# Designing a minibinder for a bacterial nucleotidyltransferase

Target, a bacterial nucleotidyltransferase: MNKEFYSLDEKERKRIIDEIRKILQEEENIIFAYLYGSFLNALSFRDIDIGIYLNKIDEKNIEELELKMIKEISKKINLPFEIIDLRVLNYAKNSFLNNIFRTGLLLFTRDEKFLTDLIETTSLEAISNEYISYLSLKELLP

Starting minibinder: MSALRIFLELLLEIAEERGISPEEVFRALREGSPLYKALKEELKRRHPEISRARREETRAIARRRR

Predicted structure:
């Protein structure tokens, strides 16, 4: 499926961000949410990337929640649901989370300590991987 | 240099004094085990400024805006 490029000014993008924040905040099961990807920084974009972190995981209901949120967002911002890429972050790889934390926009968090603890361990794990790589490289040098 | 990097280096120094290998520290970090929490508390006692700087960096990362 071909995705269209969209070009919206800063005021309209801010309005869309605010609407997404409001809709997601109504869902009590979401601990925190991020917006990321080209919507934040590019003059044009093909999709709106959203990450949500859930308090309770019920694997059979994850897809239903994602579809519910996508439908509500699409209706409120008046853009096709196909451009909304909403993803549950609870099982994401740490490298993906680290990128979102460092480049994304925090929409909201219900638990500041939980979020900062997660950022801490995610960041420290990335740094530890560099340390392990350093030790391997050190063994190869004279 | 980031406060998180300094924080990890100091954790590894404390662990070494106690005969705890880097691999054990990294495992404890990934699992959020009592060992990681104990090392963190000792680091906070020895270097409260670094412990605080680490927390401030994580808050800054969480609230980065563009």

All structures here, and all verdicts on how a mutation affects binding, are computed rather than measured.

## L8T

What happens when Leu8, in the binder's first helix, becomes threonine?

Result: The modelled interaction gets much weaker, and the starting design is kept. Leu8 rests against the target's Ile127 and Ser128, whereas threonine reaches only Ile127. A shorter, more polar side chain probably covers this stretch of target helix less well.

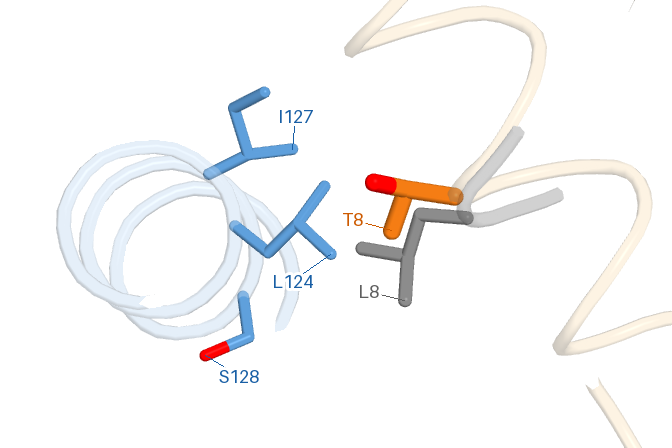
L8T beside target Leu124, Ile127 and Ser128, with the old side chain in gray, the new one in orange and target residues in blue. In every panel, a dashed line is a polar contact in that particular model; the text goes by what most predictions agree on, which may be fewer bonds.

## R59K

Does it matter whether binder position 59, in the fourth helix, holds arginine or lysine?

Result: The exchange is predicted to be neutral and is not adopted. Arg59 only grazes target Glu112 and Thr116, and lysine grazes Thr116. With the charge preserved and so little contact involved, there seems to be little to disturb.

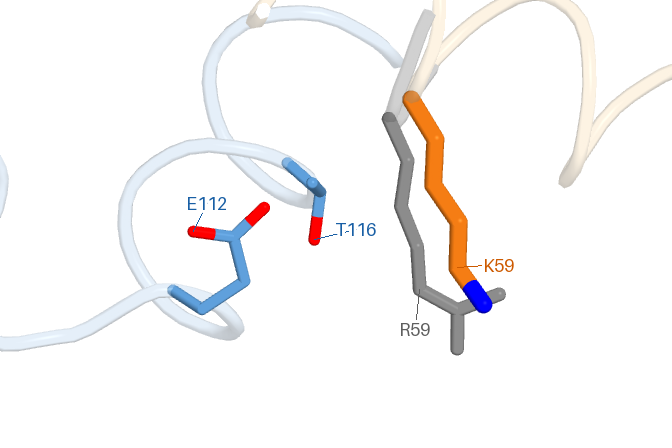
R59K with target Glu112 and Thr116.

## R5E

What does reversing the charge of Arg5, in the binder's first helix, do?

Result: Predicted binding stays about the same, so the starting design stands. The salt bridge to target Glu130 disappears, but glutamate lies against target Ile127 as arginine did. That salt bridge appears to be dispensable.

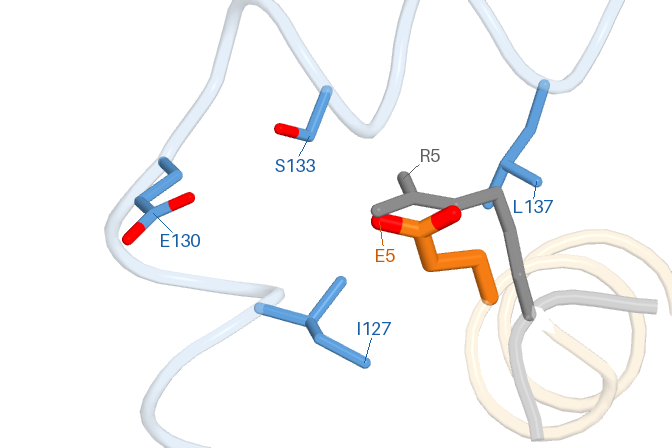
R5E with target Ile127, Glu130, Ser133 and Leu137.

## A62Y

How does tyrosine fare in place of Ala62, in the binder's fourth helix?

Result: This variant is expected to be a weaker binder and is set aside. Ala62 touches target Leu115, and its backbone hydrogen-bonds to target Tyr34. Tyrosine spreads over the target's Leu106, Glu112, Leu115, Thr116 and Ile119, but the hydrogen bond is lost, as is the salt bridge from binder Arg63 to Glu112. The wider contact apparently does not make up for these polar links.

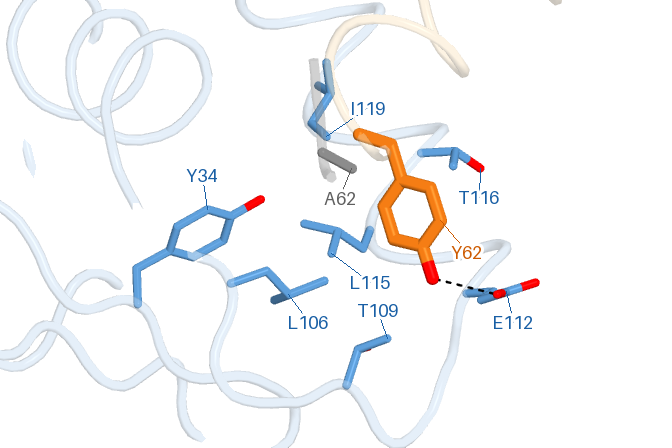
A62Y among target residues including Tyr34, Leu106, Glu112 and Leu115.

## L4K

What follows from replacing Leu4, in the binder's first helix, with lysine?

Result: The mutation is predicted to be strongly deleterious and is dropped. Leu4 makes a hydrophobic contact with target Leu124, while the lysine variant cannot be placed reliably on the target. Its contacts are therefore unknown, though lysine is plausibly a poor substitute in a close fit between leucines.

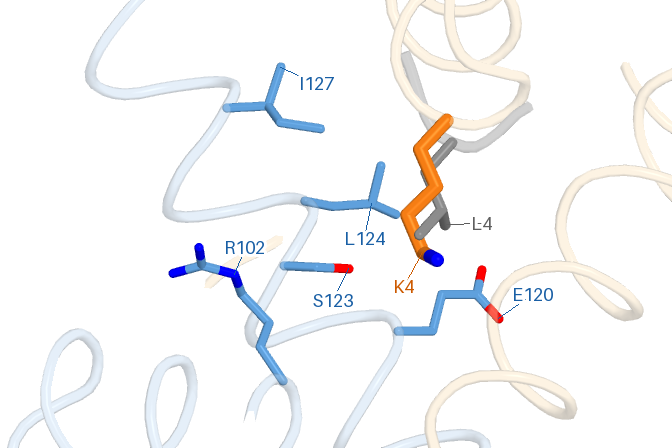
L4K with target Arg102, Glu120, Ser123, Leu124 and Ile127.

## Y36N

What is the effect of exchanging Tyr36, in the binder's third helix, for asparagine?

Result: The modelled interaction is about as strong as before, and tyrosine stays. Tyr36 hydrogen-bonds to target Glu120 and leans on target Leu124, whereas the shorter asparagine makes no lasting contact. The backbone hydrogen bond from binder Ala62 to target Tyr34 also goes, which suggests that losing it is not enough to explain the A62Y result.

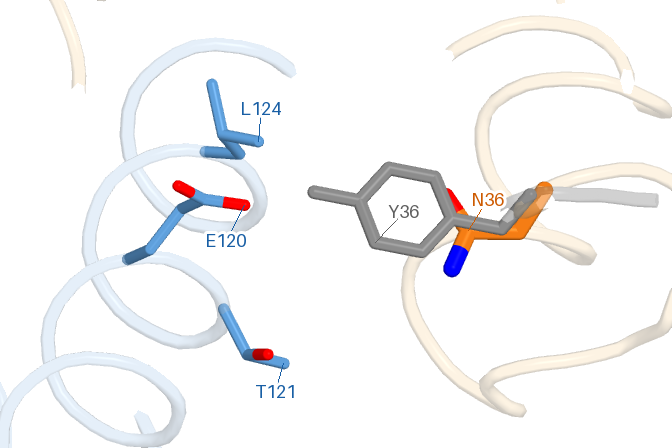
Y36N with target Glu120, Thr121 and Leu124.

## L8S/F26D/R65L

How does the binder respond to serine for Leu8, aspartate for Phe26 in its second helix, and leucine for Arg65 in its tail?

Result: It is predicted to bind far more weakly, and none of the mutations is kept. Ser8 retains target Ile127 but loses Ser128. Phe26 covers the target's Ser128, Tyr131 and Ile132; aspartate keeps only Ile132 of these and brings a negative charge up against target Glu125. Leu65 merely brushes target Leu105, where arginine sat more closely. Lost hydrophobic contact and charge repulsion are likely causes, but their shares cannot be separated.

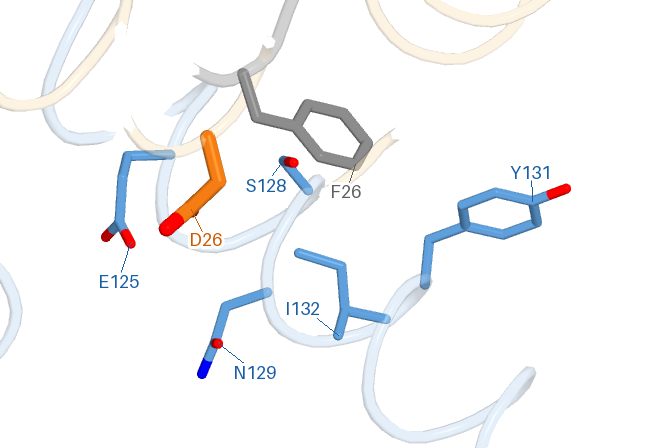
F26D with target Glu125, Ser128, Asn129, Tyr131 and Ile132.

## I61F

What if Ile61, in the binder's fourth helix, becomes phenylalanine?

Result: A much weaker binder is expected, so isoleucine remains. Ile61 nestles among the target's Phe101, Arg102 and Ile119. Phenylalanine loses Phe101, and neighboring binder Ala62 loses its hydrogen bond to target Tyr34. Both side chains are hydrophobic, so the difficulty is probably the size and shape of the flat ring.

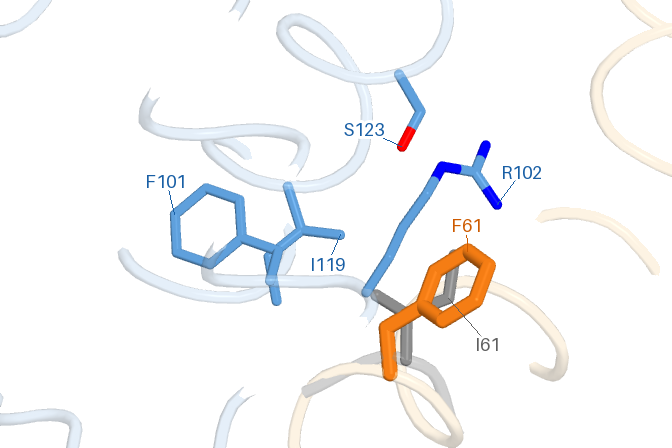
I61F with target Phe101, Arg102, Ile119 and Ser123.

## L4V

How does valine compare with leucine at binder position 4?

Result: Valine is predicted to be highly deleterious and is rejected. As with lysine, no dependable bound arrangement emerges. Hydrophobicity alone seems insufficient here: the contact with target Leu124 may need leucine's reach, and valine also favors a helix less.

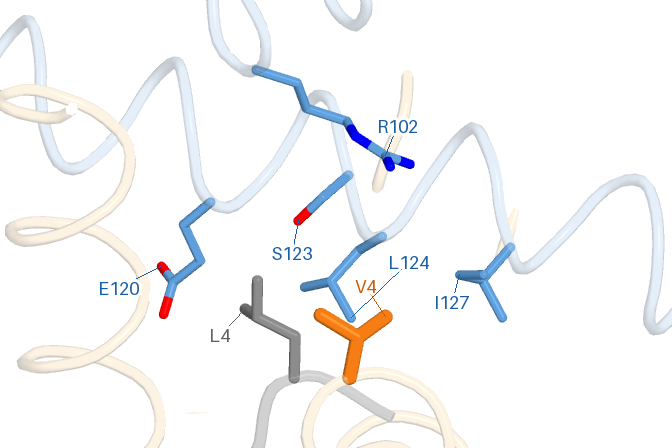
L4V with target Arg102, Glu120, Ser123, Leu124 and Ile127.

## R5E/E9D/T58A

What comes of combining R5E and E9D in the binder's first helix with T58A in its fourth?

Result: The combination is predicted to bind more tightly and becomes the best design so far. Glu5 again keeps target Ile127 without the bridge to Glu130, and neither residue at binder position 9 holds a contact with the target. Thr58 touches the target's Thr116, Ile119 and Glu120, while alanine touches only Glu120.

Meanwhile, binder Arg55 gains salt bridges to target Asp117 and Glu120. The smaller alanine may let it approach this acidic patch, but T58A is not tested alone, so the gain belongs to the set.

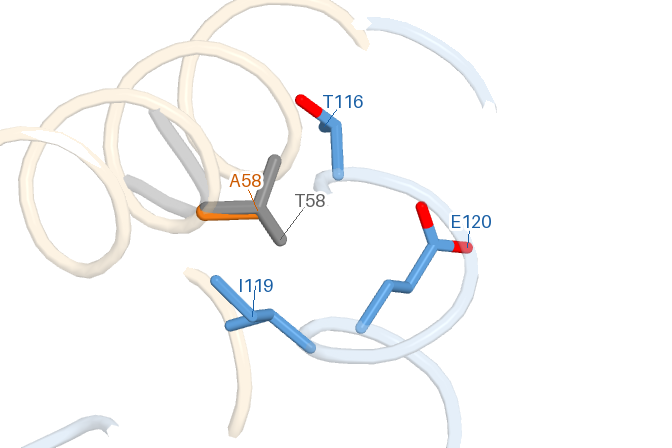
T58A with target Thr116, Ile119 and Glu120.

## L8M

On this new background, what does methionine do in place of binder Leu8?

Result: The modelled interaction gets stronger, and L8M joins the best design so far. Leucine contacts target Ile127 and Ser128, whereas methionine lies across Leu124 and Ile127. Its long, flexible, nonpolar chain may follow this hydrophobic ridge better, which also fits the poor showing of the variants with short, polar threonine or serine.

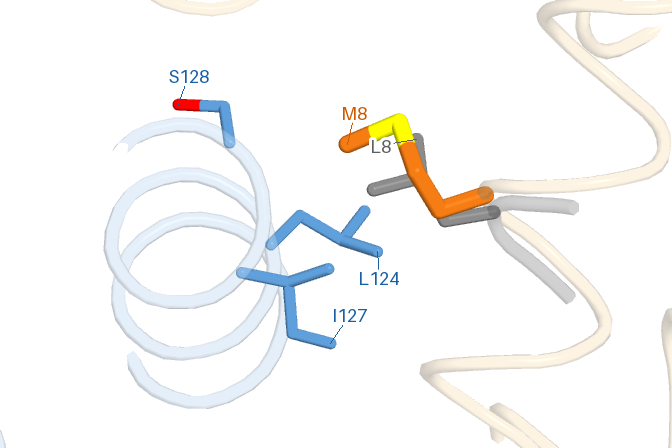
L8M with target Leu124, Ile127 and Ser128.

## R59K/R66Q

What happens when R59K is paired with glutamine in place of Arg66, the binder's last residue?

Result: The pair is predicted to be beneficial, and both mutations are carried forward. Lys59 settles against target Thr116, which arginine only skimmed, and Gln66 gives up a faint contact with target Leu105. Binder Arg64 also loses a hydrogen bond to the backbone of target Arg102. These contacts do not clearly explain the gain, and R59K alone was neutral in the starting design.

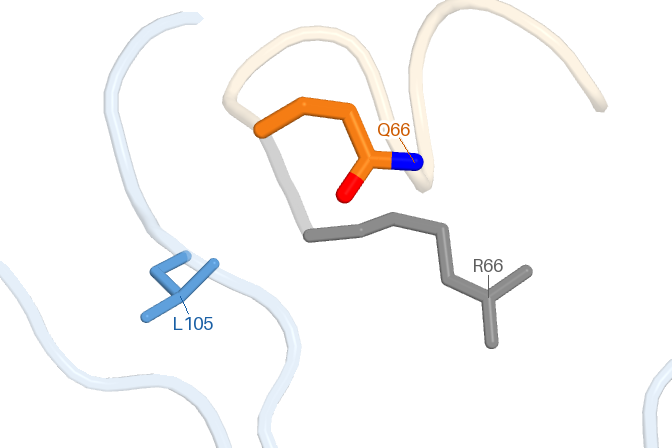
R66Q with target Leu105.

## F26L

What is the effect of leucine in place of the binder's Phe26?

Result: The variant is predicted to bind more weakly than the best design so far, which keeps Phe26. Leucine touches target Glu125 and Ile132 but loses Ser128 and Tyr131. Binder Arg30 gains a salt bridge to Glu125 and a hydrogen bond to target Asn129, evidently without compensating. The broad aromatic ring seems to span this patch in a way that neither leucine nor aspartate does.

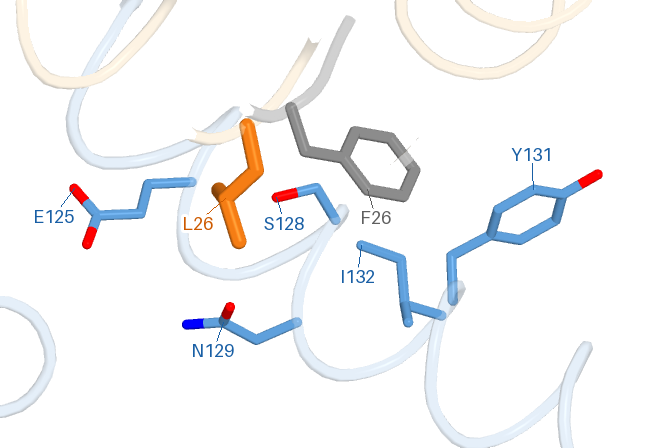
F26L with target Glu125, Ser128, Asn129, Tyr131 and Ile132.

## E5D/R54M

How do aspartate for the binder's Glu5 and methionine for Arg54, in its fourth helix, act together?

Result: They are predicted to be neutral and are not taken up. Asp5 hardly reaches target Ile127 but no longer sits close to the like charge of Glu130. Met54 gives up arginine's salt bridge to target Glu120, still touches that residue and adds Leu124. Binder Lys40 now bridges to Glu120, so gains and losses may cancel.

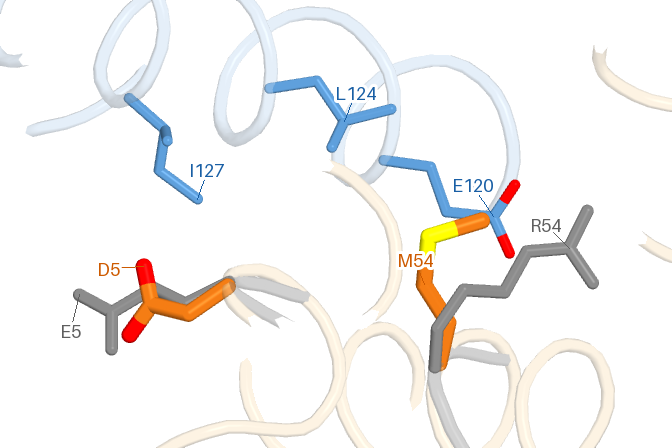
R54M and E5D with target Glu120, Leu124 and Ile127.

## P22M

What if Pro22, in the binder's second helix, becomes methionine?

Result: The modelled interaction gets far weaker, and proline is retained. Pro22 sits against target Tyr131, whereas methionine finds no stable partner and the binder shifts. Binder Leu4 leaves target Leu124 and, along with binder Met8, meets Tyr131 instead. Proline's compact, rigid ring may help hold the binder in register along the target helix.

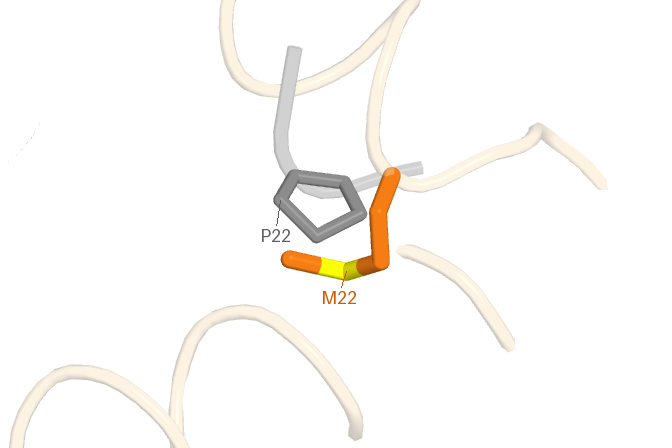
P22M, with the earlier binder superimposed on the variant's pose.

## E23L/R30P/I61S

What results from E23L and R30P in the binder's second helix, together with I61S in its fourth?

Result: This variant is expected to be a far weaker binder and is discarded. Its position on the target is too uncertain to assign contacts. Beforehand, Glu23 has no persistent contact, Arg30 touches target Glu125, and Ile61 fits against target Phe101, Arg102 and Ile119. Proline could disrupt the helix and serine could leave a hydrophobic site unfilled, but no single mutation can be blamed.

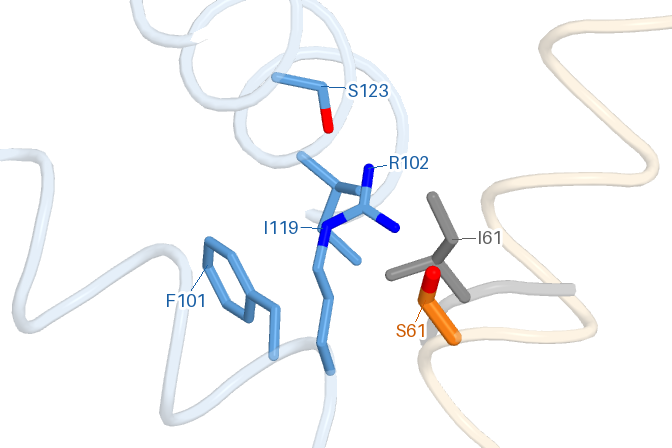
I61S with target Phe101, Arg102, Ile119 and Ser123, the variant superimposed on the earlier design's pose.

## R5E/L8M/E9D/T58A/R59K/R66Q

The best design overall carries these mutations. It is predicted to bind much more tightly than the starting design, and its interface is modelled with confidence.

Final sequence: MSALEIFMDLLLEIAEERGISPEEVFRALREGSPLYKALKEELKRRHPEISRARREEAKAIARRRQ

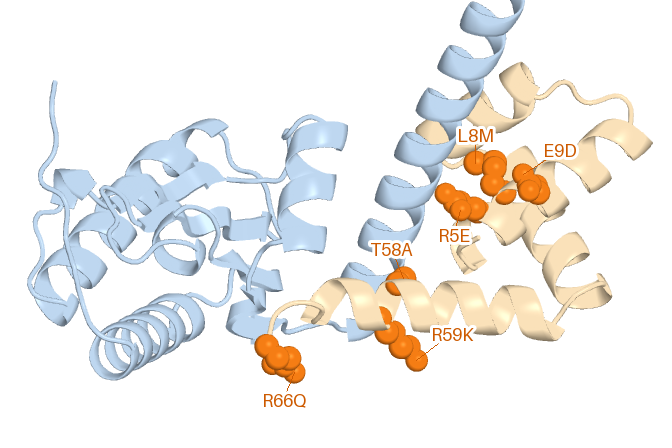
The final complex, with the target in pale blue, the binder in pale orange and side chains that differ from the start as orange spheres.

## What does this target want from a binder?

The predictions favor well-fitted nonpolar side chains along the target helix from Leu124 to Ile132. On the binder, that means leucine at position 4 against target Leu124, methionine at 8 across Leu124 and Ile127, proline at 22 against Tyr131, and phenylalanine at 26 over Ser128, Tyr131 and Ile132.

In the binder's fourth helix, they favor isoleucine at 61 beside target Phe101 and Ile119, and small alanine over tyrosine at 62. Binder Arg54, Arg55 and Arg63 complement the acidic patch of target Glu112, Asp117 and Glu120, although the Arg54 bridge appears replaceable. Binder Glu5, Asp9, Ala58, Lys59 and Gln66 are favored only as parts of combinations, and positions 5 and 36 tolerate the changes tried.

The predictions argue against lysine or valine at binder position 4, short polar residues at 8, giving up the rings at 22 and 26, and bulky aromatics at 61 or 62. Shape appears to matter as much as hydrophobicity, since even swaps between nonpolar side chains can sharply weaken modelled binding.